User: How does a binder hold on to a helical surface crowded with carboxylates, where hydrophobic side chains lie among charges that are costly to strip of water? The target is a ferritin/DPS domain-containing protein from Piscirickettsiaceae, and the binder is a 124-residue nanobody.

Target sequence: MSVINQLKTIQADAHAYYLQLHQIHWLVQGTRFKAMHEMTEGYYERMSELYDDAAERLLQKGALPLLNLDELKAASTLPALTETRFDEKAVLAYVESMLAHWIKAFKALAEAAEAEDDRVTTAIADEQMEVLEKDDWMLKATKGEAVYK

Starting nanobody: QVQLQESGGGLEQAGDSLRLSCAASGLTSYSKRFGWFRQAPGKEREFVAYIRVSDGRTYYTNSVKGRFTISRDNAKNTVYLQMNSLKPEDTAVYYCARLPAFGFRSDEDYYKYWGQGTQVTVSS

Advisor: In general, it has to cover the nonpolar patches while giving any buried charge a polar partner. Every structure and effect described here comes from computation, not measurement. Residues are numbered sequentially along each chain, without an antibody numbering scheme.

User: Take the starting nanobody as the working design and compare the Ala101Lys variant with it. Which binds the target more tightly?

Advisor: The working design does, by prediction, so alanine stays. Ala101 in CDR3 only grazes target Asp53, Gln128 and Val131. With lysine, the binder cannot be placed reliably. A long side chain may be hard to fit here, even with an acid nearby.

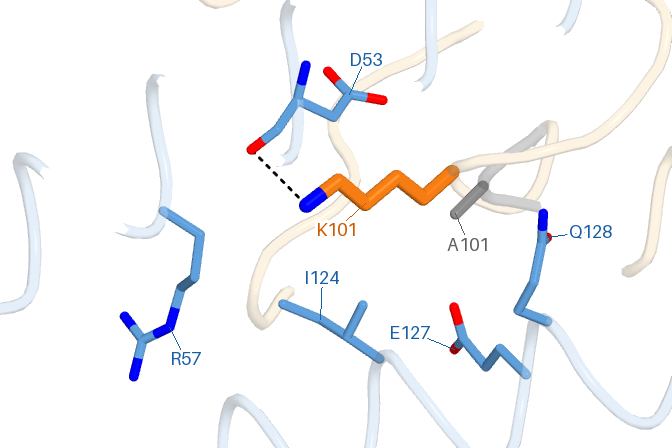
Ala101Lys is shown with the old side chain in gray, the new one in orange, and target Asp53, Arg57, Ile124, Glu127 and Gln128 in blue. Here and below, any dashes link polar atoms that lie close in one sampled model; the text counts only contacts that most of the models share.

User: Could Phe104Arg cost the binder some of its grip?

Advisor: Yes, the predicted grip loosens, and the mutation is dropped. Phe104 in CDR3 lies against target Gly42, Tyr43 and Arg46, whereas the variant has no dependable binding geometry. Plausibly, arginine gives up a useful flat ring and brings positive charge too near the target's own arginine.

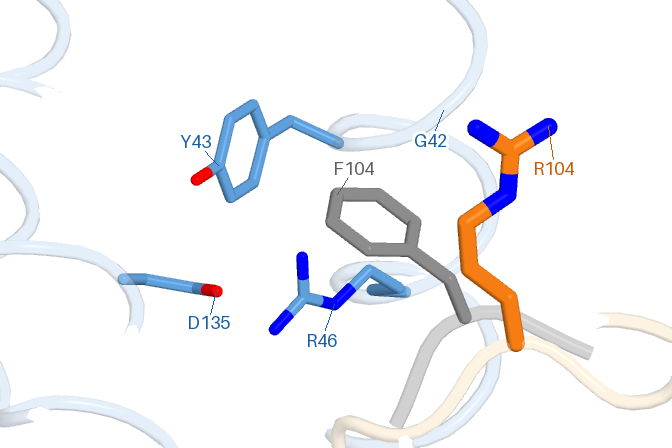
Phe104Arg is shown with target Gly42, Tyr43, Arg46 and Asp135.

User: Is the Phe104Leu variant a stronger binder than the working design?

Advisor: No, it is predicted to be weaker, so Phe104 remains. Leucine is hydrophobic and uncharged, yet the binder's placement is again uncertain. Taken together, the two replacements suggest that the patch around target Tyr43 and Arg46 favors the shape of an aromatic ring.

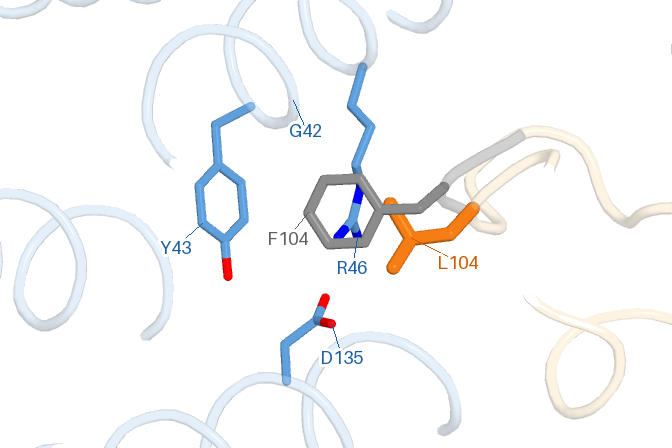
Phe104Leu is shown with target Gly42, Tyr43, Arg46 and Asp135.

User: Would the Arg52Asn/Asp55Val variant be a stronger or a weaker candidate?

Advisor: Stronger, the prediction suggests, and it becomes the working design. In CDR2, Arg52 forms a salt bridge with target Glu49; Asn52 still rests against that glutamate and hydrogen-bonds to it instead. Binder Asp55 has no consistent contact, while Val55 brushes target Asp52. Nearby, binder Ser54 gains a hydrogen bond to target Glu56. Removing a carboxylate beside an acidic helix may help, but neither mutation can be credited separately.

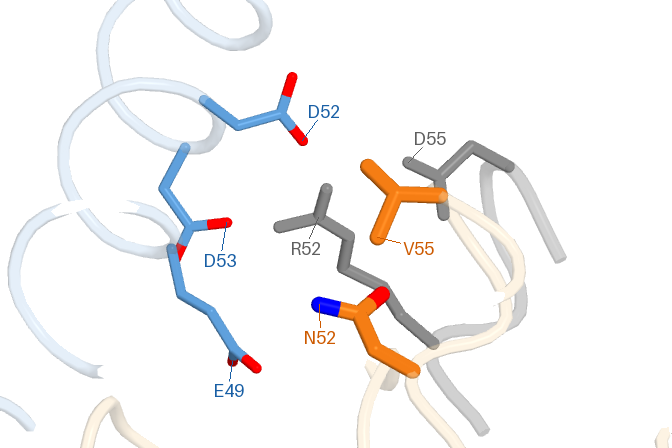
Arg52Asn/Asp55Val is shown with target Glu49, Asp52 and Asp53.

User: What does Arg33Lys do to the strength of the complex?

Advisor: It greatly weakens the modelled complex and is not kept. Arg33 in CDR1 lies along target Glu49 and forms salt bridges with both Glu49 and Asp53. Lysine preserves the charge, but no trustworthy arrangement emerges. Arginine's broad guanidinium group may span the two acids in a way that a single amine cannot.

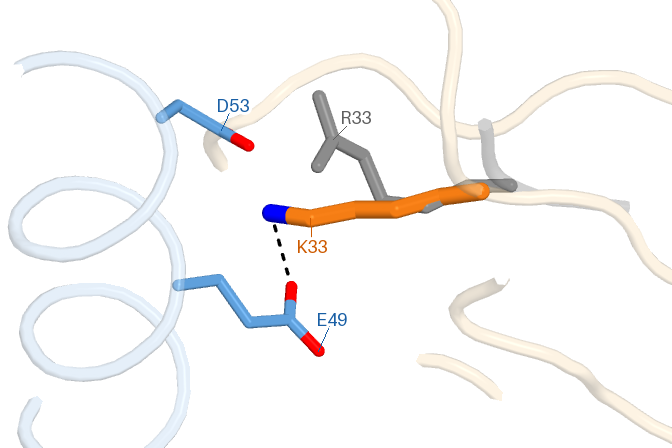
Arg33Lys is shown with target Glu49 and Asp53.

User: Between the Arg33Lys/Ala101Asn variant and the working design, which binds more tightly?

Advisor: The working design, by a wide predicted margin, so it stands. The variant replaces both the bridging arginine and an alanine that skims target Gln128, and its position on the target is unresolved. Arg33Lys alone already causes a large loss, so this says little about Asn101.

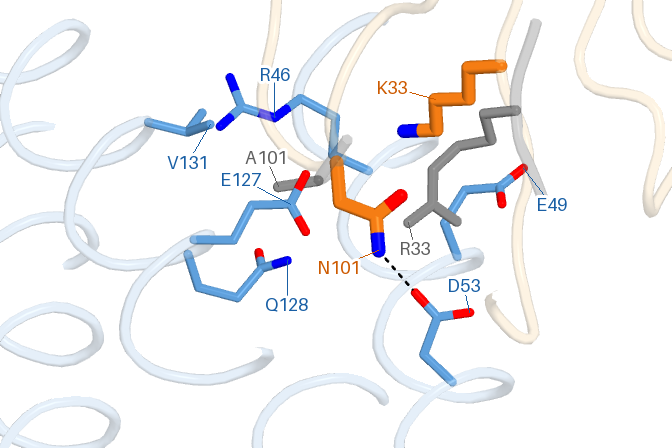
Arg33Lys/Ala101Asn is shown with target Arg46, Glu49, Asp53, Glu127, Gln128 and Val131.

User: Could Arg33Ala loosen the binder's hold?

Advisor: Yes, the computed hold loosens, and Arg33 stays. Alanine makes no lasting contact, so the salt bridges to target Glu49 and Asp53 disappear, and binder Lys32 also loses its bridge to Asp53. Both replacements point to a need for arginine itself, though the contacts do not explain why alanine costs less than lysine.

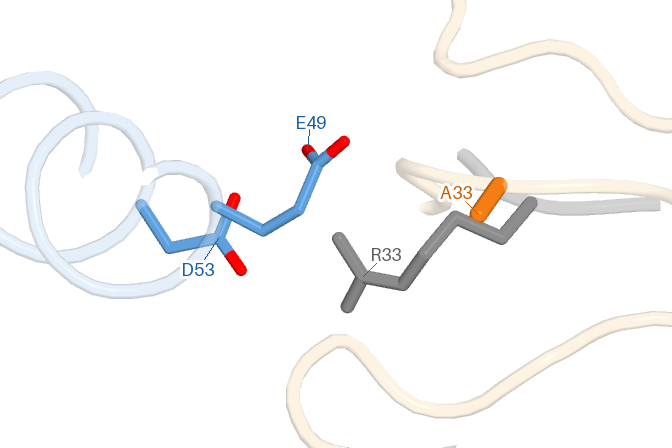
Arg33Ala is shown with target Glu49 and Asp53.

User: Does the Arg98Glu variant bind more strongly than the working design?

Advisor: No, it is predicted to be about equivalent and is not adopted. Arg98 in CDR3 forms a salt bridge with target Glu127, while glutamate finds no regular partner. A hydrogen bond from binder Tyr59 to target Glu45 also goes. Since even charge reversal is tolerated, this salt bridge seems to contribute little.

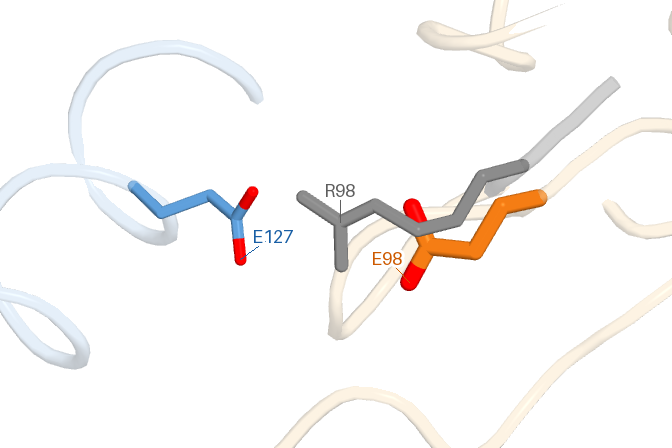
Arg98Glu is shown with target Glu127.

User: Would Pro100Asp make a stronger or a weaker candidate?

Advisor: A weaker one, as modelled, so proline is retained. Pro100 in CDR3 sits against target Glu127. Aspartate contacts target Val131 but puts its negative charge close to Glu127. Repulsion is a likely cause, and losing proline's restraint on the loop may add to it.

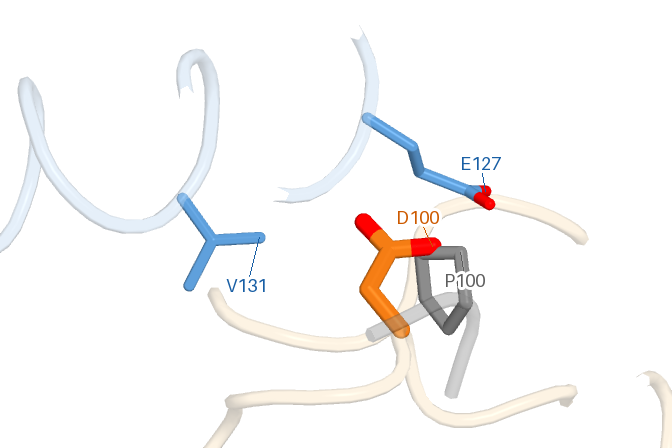
Pro100Asp is shown with target Glu127 and Val131.

User: How does Tyr30Ser affect the strength of the complex?

Advisor: Nothing notable changes in predicted strength, and the working design keeps tyrosine. Tyr30 in CDR1 leans on target Ile124, whereas serine only just reaches Ile124 and Glu127. Binder Tyr59 again loses its hydrogen bond to target Glu45. The ring's contact appears dispensable in this design.

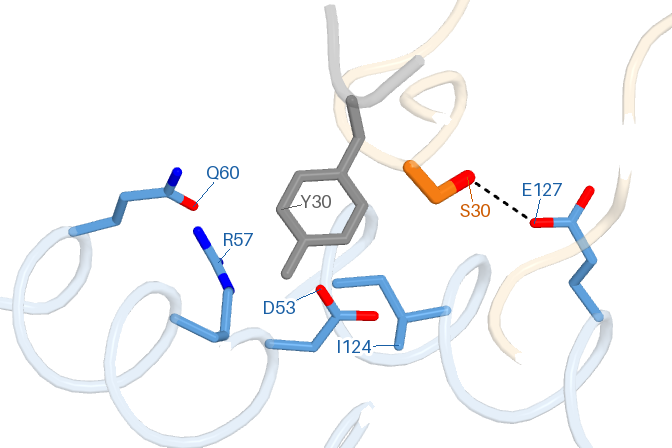
Tyr30Ser is shown with target Asp53, Arg57, Gln60, Ile124 and Glu127.

User: Set the Tyr50Trp variant beside the working design. Which is the tighter binder?

Advisor: The variant is predicted to be, and Trp50 is carried forward. Tyr50 in CDR2 hydrogen-bonds to target Glu49, while tryptophan lies against that residue. Binder Tyr30 gains contact with target Ala123, and the backbone of binder Ala101 gains a hydrogen bond to target Glu127, although the Tyr59 bond to target Glu45 is lost. The larger ring may cover the glutamate's methylene groups better and subtly reseat the binder.

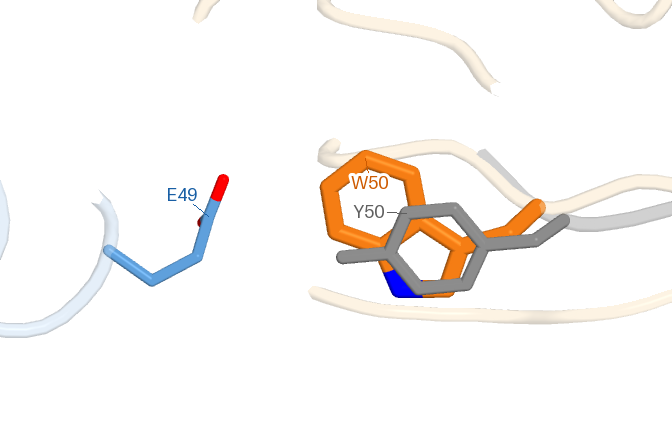
Tyr50Trp is shown with target Glu49.

User: Could Tyr110Phe cost the binder any grip?

Advisor: Yes, the predicted grip loosens sharply, so Tyr110 stays. This CDR3 tyrosine rests on target Val131 and Lys134 and hydrogen-bonds to Asp135. Phenylalanine contacts target Val131, Asp135 and Met138 but lacks the hydroxyl for that bond.

Other loop contacts shift too. Binder Pro100 reaches target Val131, and binder Phe102 meets target Trp102 while trading its packing against Gln128 for a backbone hydrogen bond. Binder Ala101 loses its bond to target Glu127. The added contacts apparently cannot make up for depriving target Asp135 of its hydrogen-bond donor.

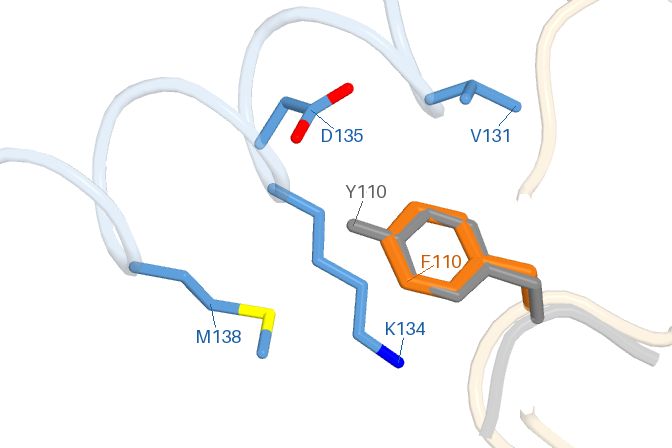
Tyr110Phe is shown with target Val131, Lys134, Asp135 and Met138.

User: Is the Val55Ile variant a stronger binder than the working design?

Advisor: No, the two are computed to be about equal, and valine remains. Val55 in CDR2 now lightly touches target Glu56, and isoleucine grazes both Asp52 and Glu56 on the target. An extra carbon probably buries little at such a peripheral position.

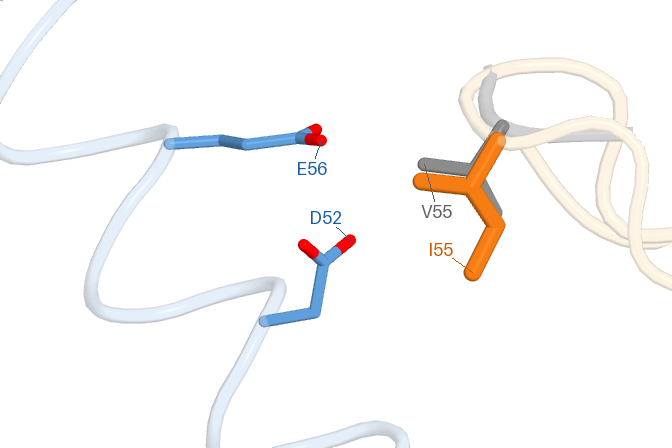
Val55Ile is shown with target Asp52 and Glu56.

User: Would the Tyr110Arg variant be a stronger or a weaker candidate?

Advisor: Much weaker, according to the prediction, and it is set aside. Arginine could in principle pair with target Asp135, but the variant settles into no convincing bound arrangement. Alongside the phenylalanine result, this suggests that the site needs both a ring against target Val131 and Lys134 and a hydroxyl for Asp135.

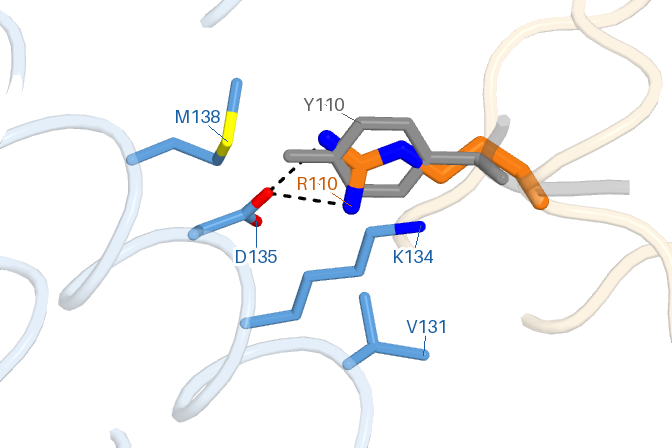
Tyr110Arg is shown with target Val131, Lys134, Asp135 and Met138.

User: What does Gly103Ala do to the strength of the complex?

Advisor: It strengthens the predicted complex and joins the working design. Gly103 in CDR3 scarcely meets target Arg46 and Val131, whereas alanine sits against Val131. Binder Pro100 also gains contact with that valine, binder Phe102 reaches target Leu132, and binder Arg33 adds a hydrogen bond to the backbone of target Glu49. The Ala101 backbone bond to target Glu127 is lost. The methyl group plausibly fills a small gap and steadies the loop.

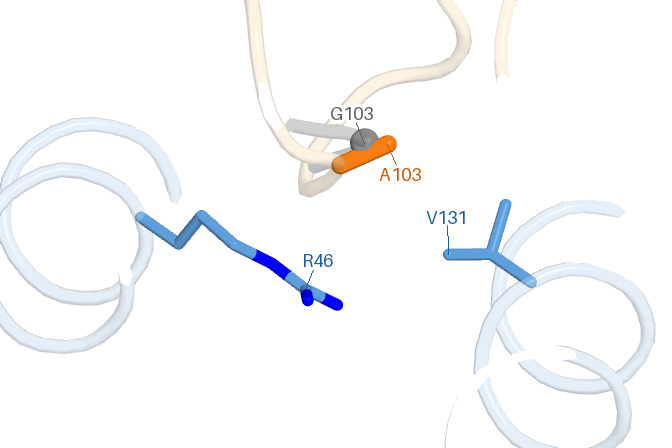
Gly103Ala is shown with target Arg46 and Val131.

User: Which design comes out best overall?

Advisor: The one carrying Tyr50Trp/Arg52Asn/Asp55Val/Gly103Ala. It is predicted to bind far better than the starting nanobody, and its interface is modelled with confidence.

Final sequence: QVQLQESGGGLEQAGDSLRLSCAASGLTSYSKRFGWFRQAPGKEREFVAWINVSVGRTYYTNSVKGRFTISRDNAKNTVYLQMNSLKPEDTAVYYCARLPAFAFRSDEDYYKYWGQGTQVTVSS

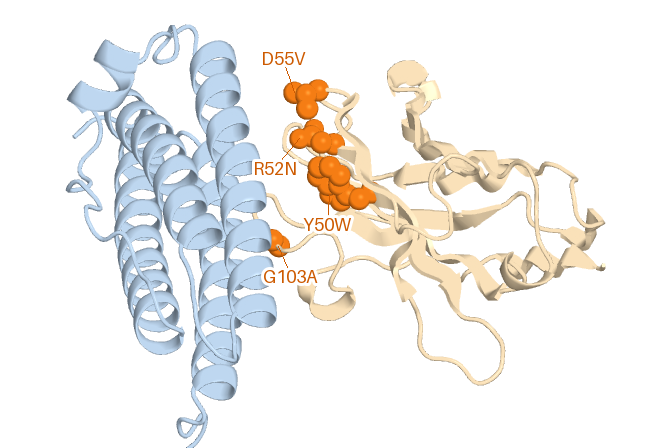
The whole final complex is shown with the target in pale blue, the binder in pale orange, and the side chains that differ from the start as orange spheres.

User: So what does this target want from a binder?

Advisor: The predictions favor arginine at binder position 33 to bridge target Glu49 and Asp53, phenylalanine at 104 against target Gly42, Tyr43 and Arg46, and tyrosine at 110 to cover target Val131 while bonding to Asp135. Binder Phe102 nestles among target Met47, Leu50, Trp102, Phe106 and Leu132, though no variant tests it.

Around these, they favor tryptophan at binder position 50 against target Glu49, alanine at 103 against target Val131, and binder Asn52 together with valine or isoleucine at 55. Binder positions 30 and 98 look more forgiving, on the evidence of one replacement each.

They disfavor an acid at binder position 100, lysine at 101, lysine or alanine at 33, leucine or arginine at 104, and phenylalanine or arginine at 110. Although the surface is acidic, added positive charge lowers predicted binding at each position tried, and the modelled gains appear to come from closer fit and well-placed hydrogen bonds.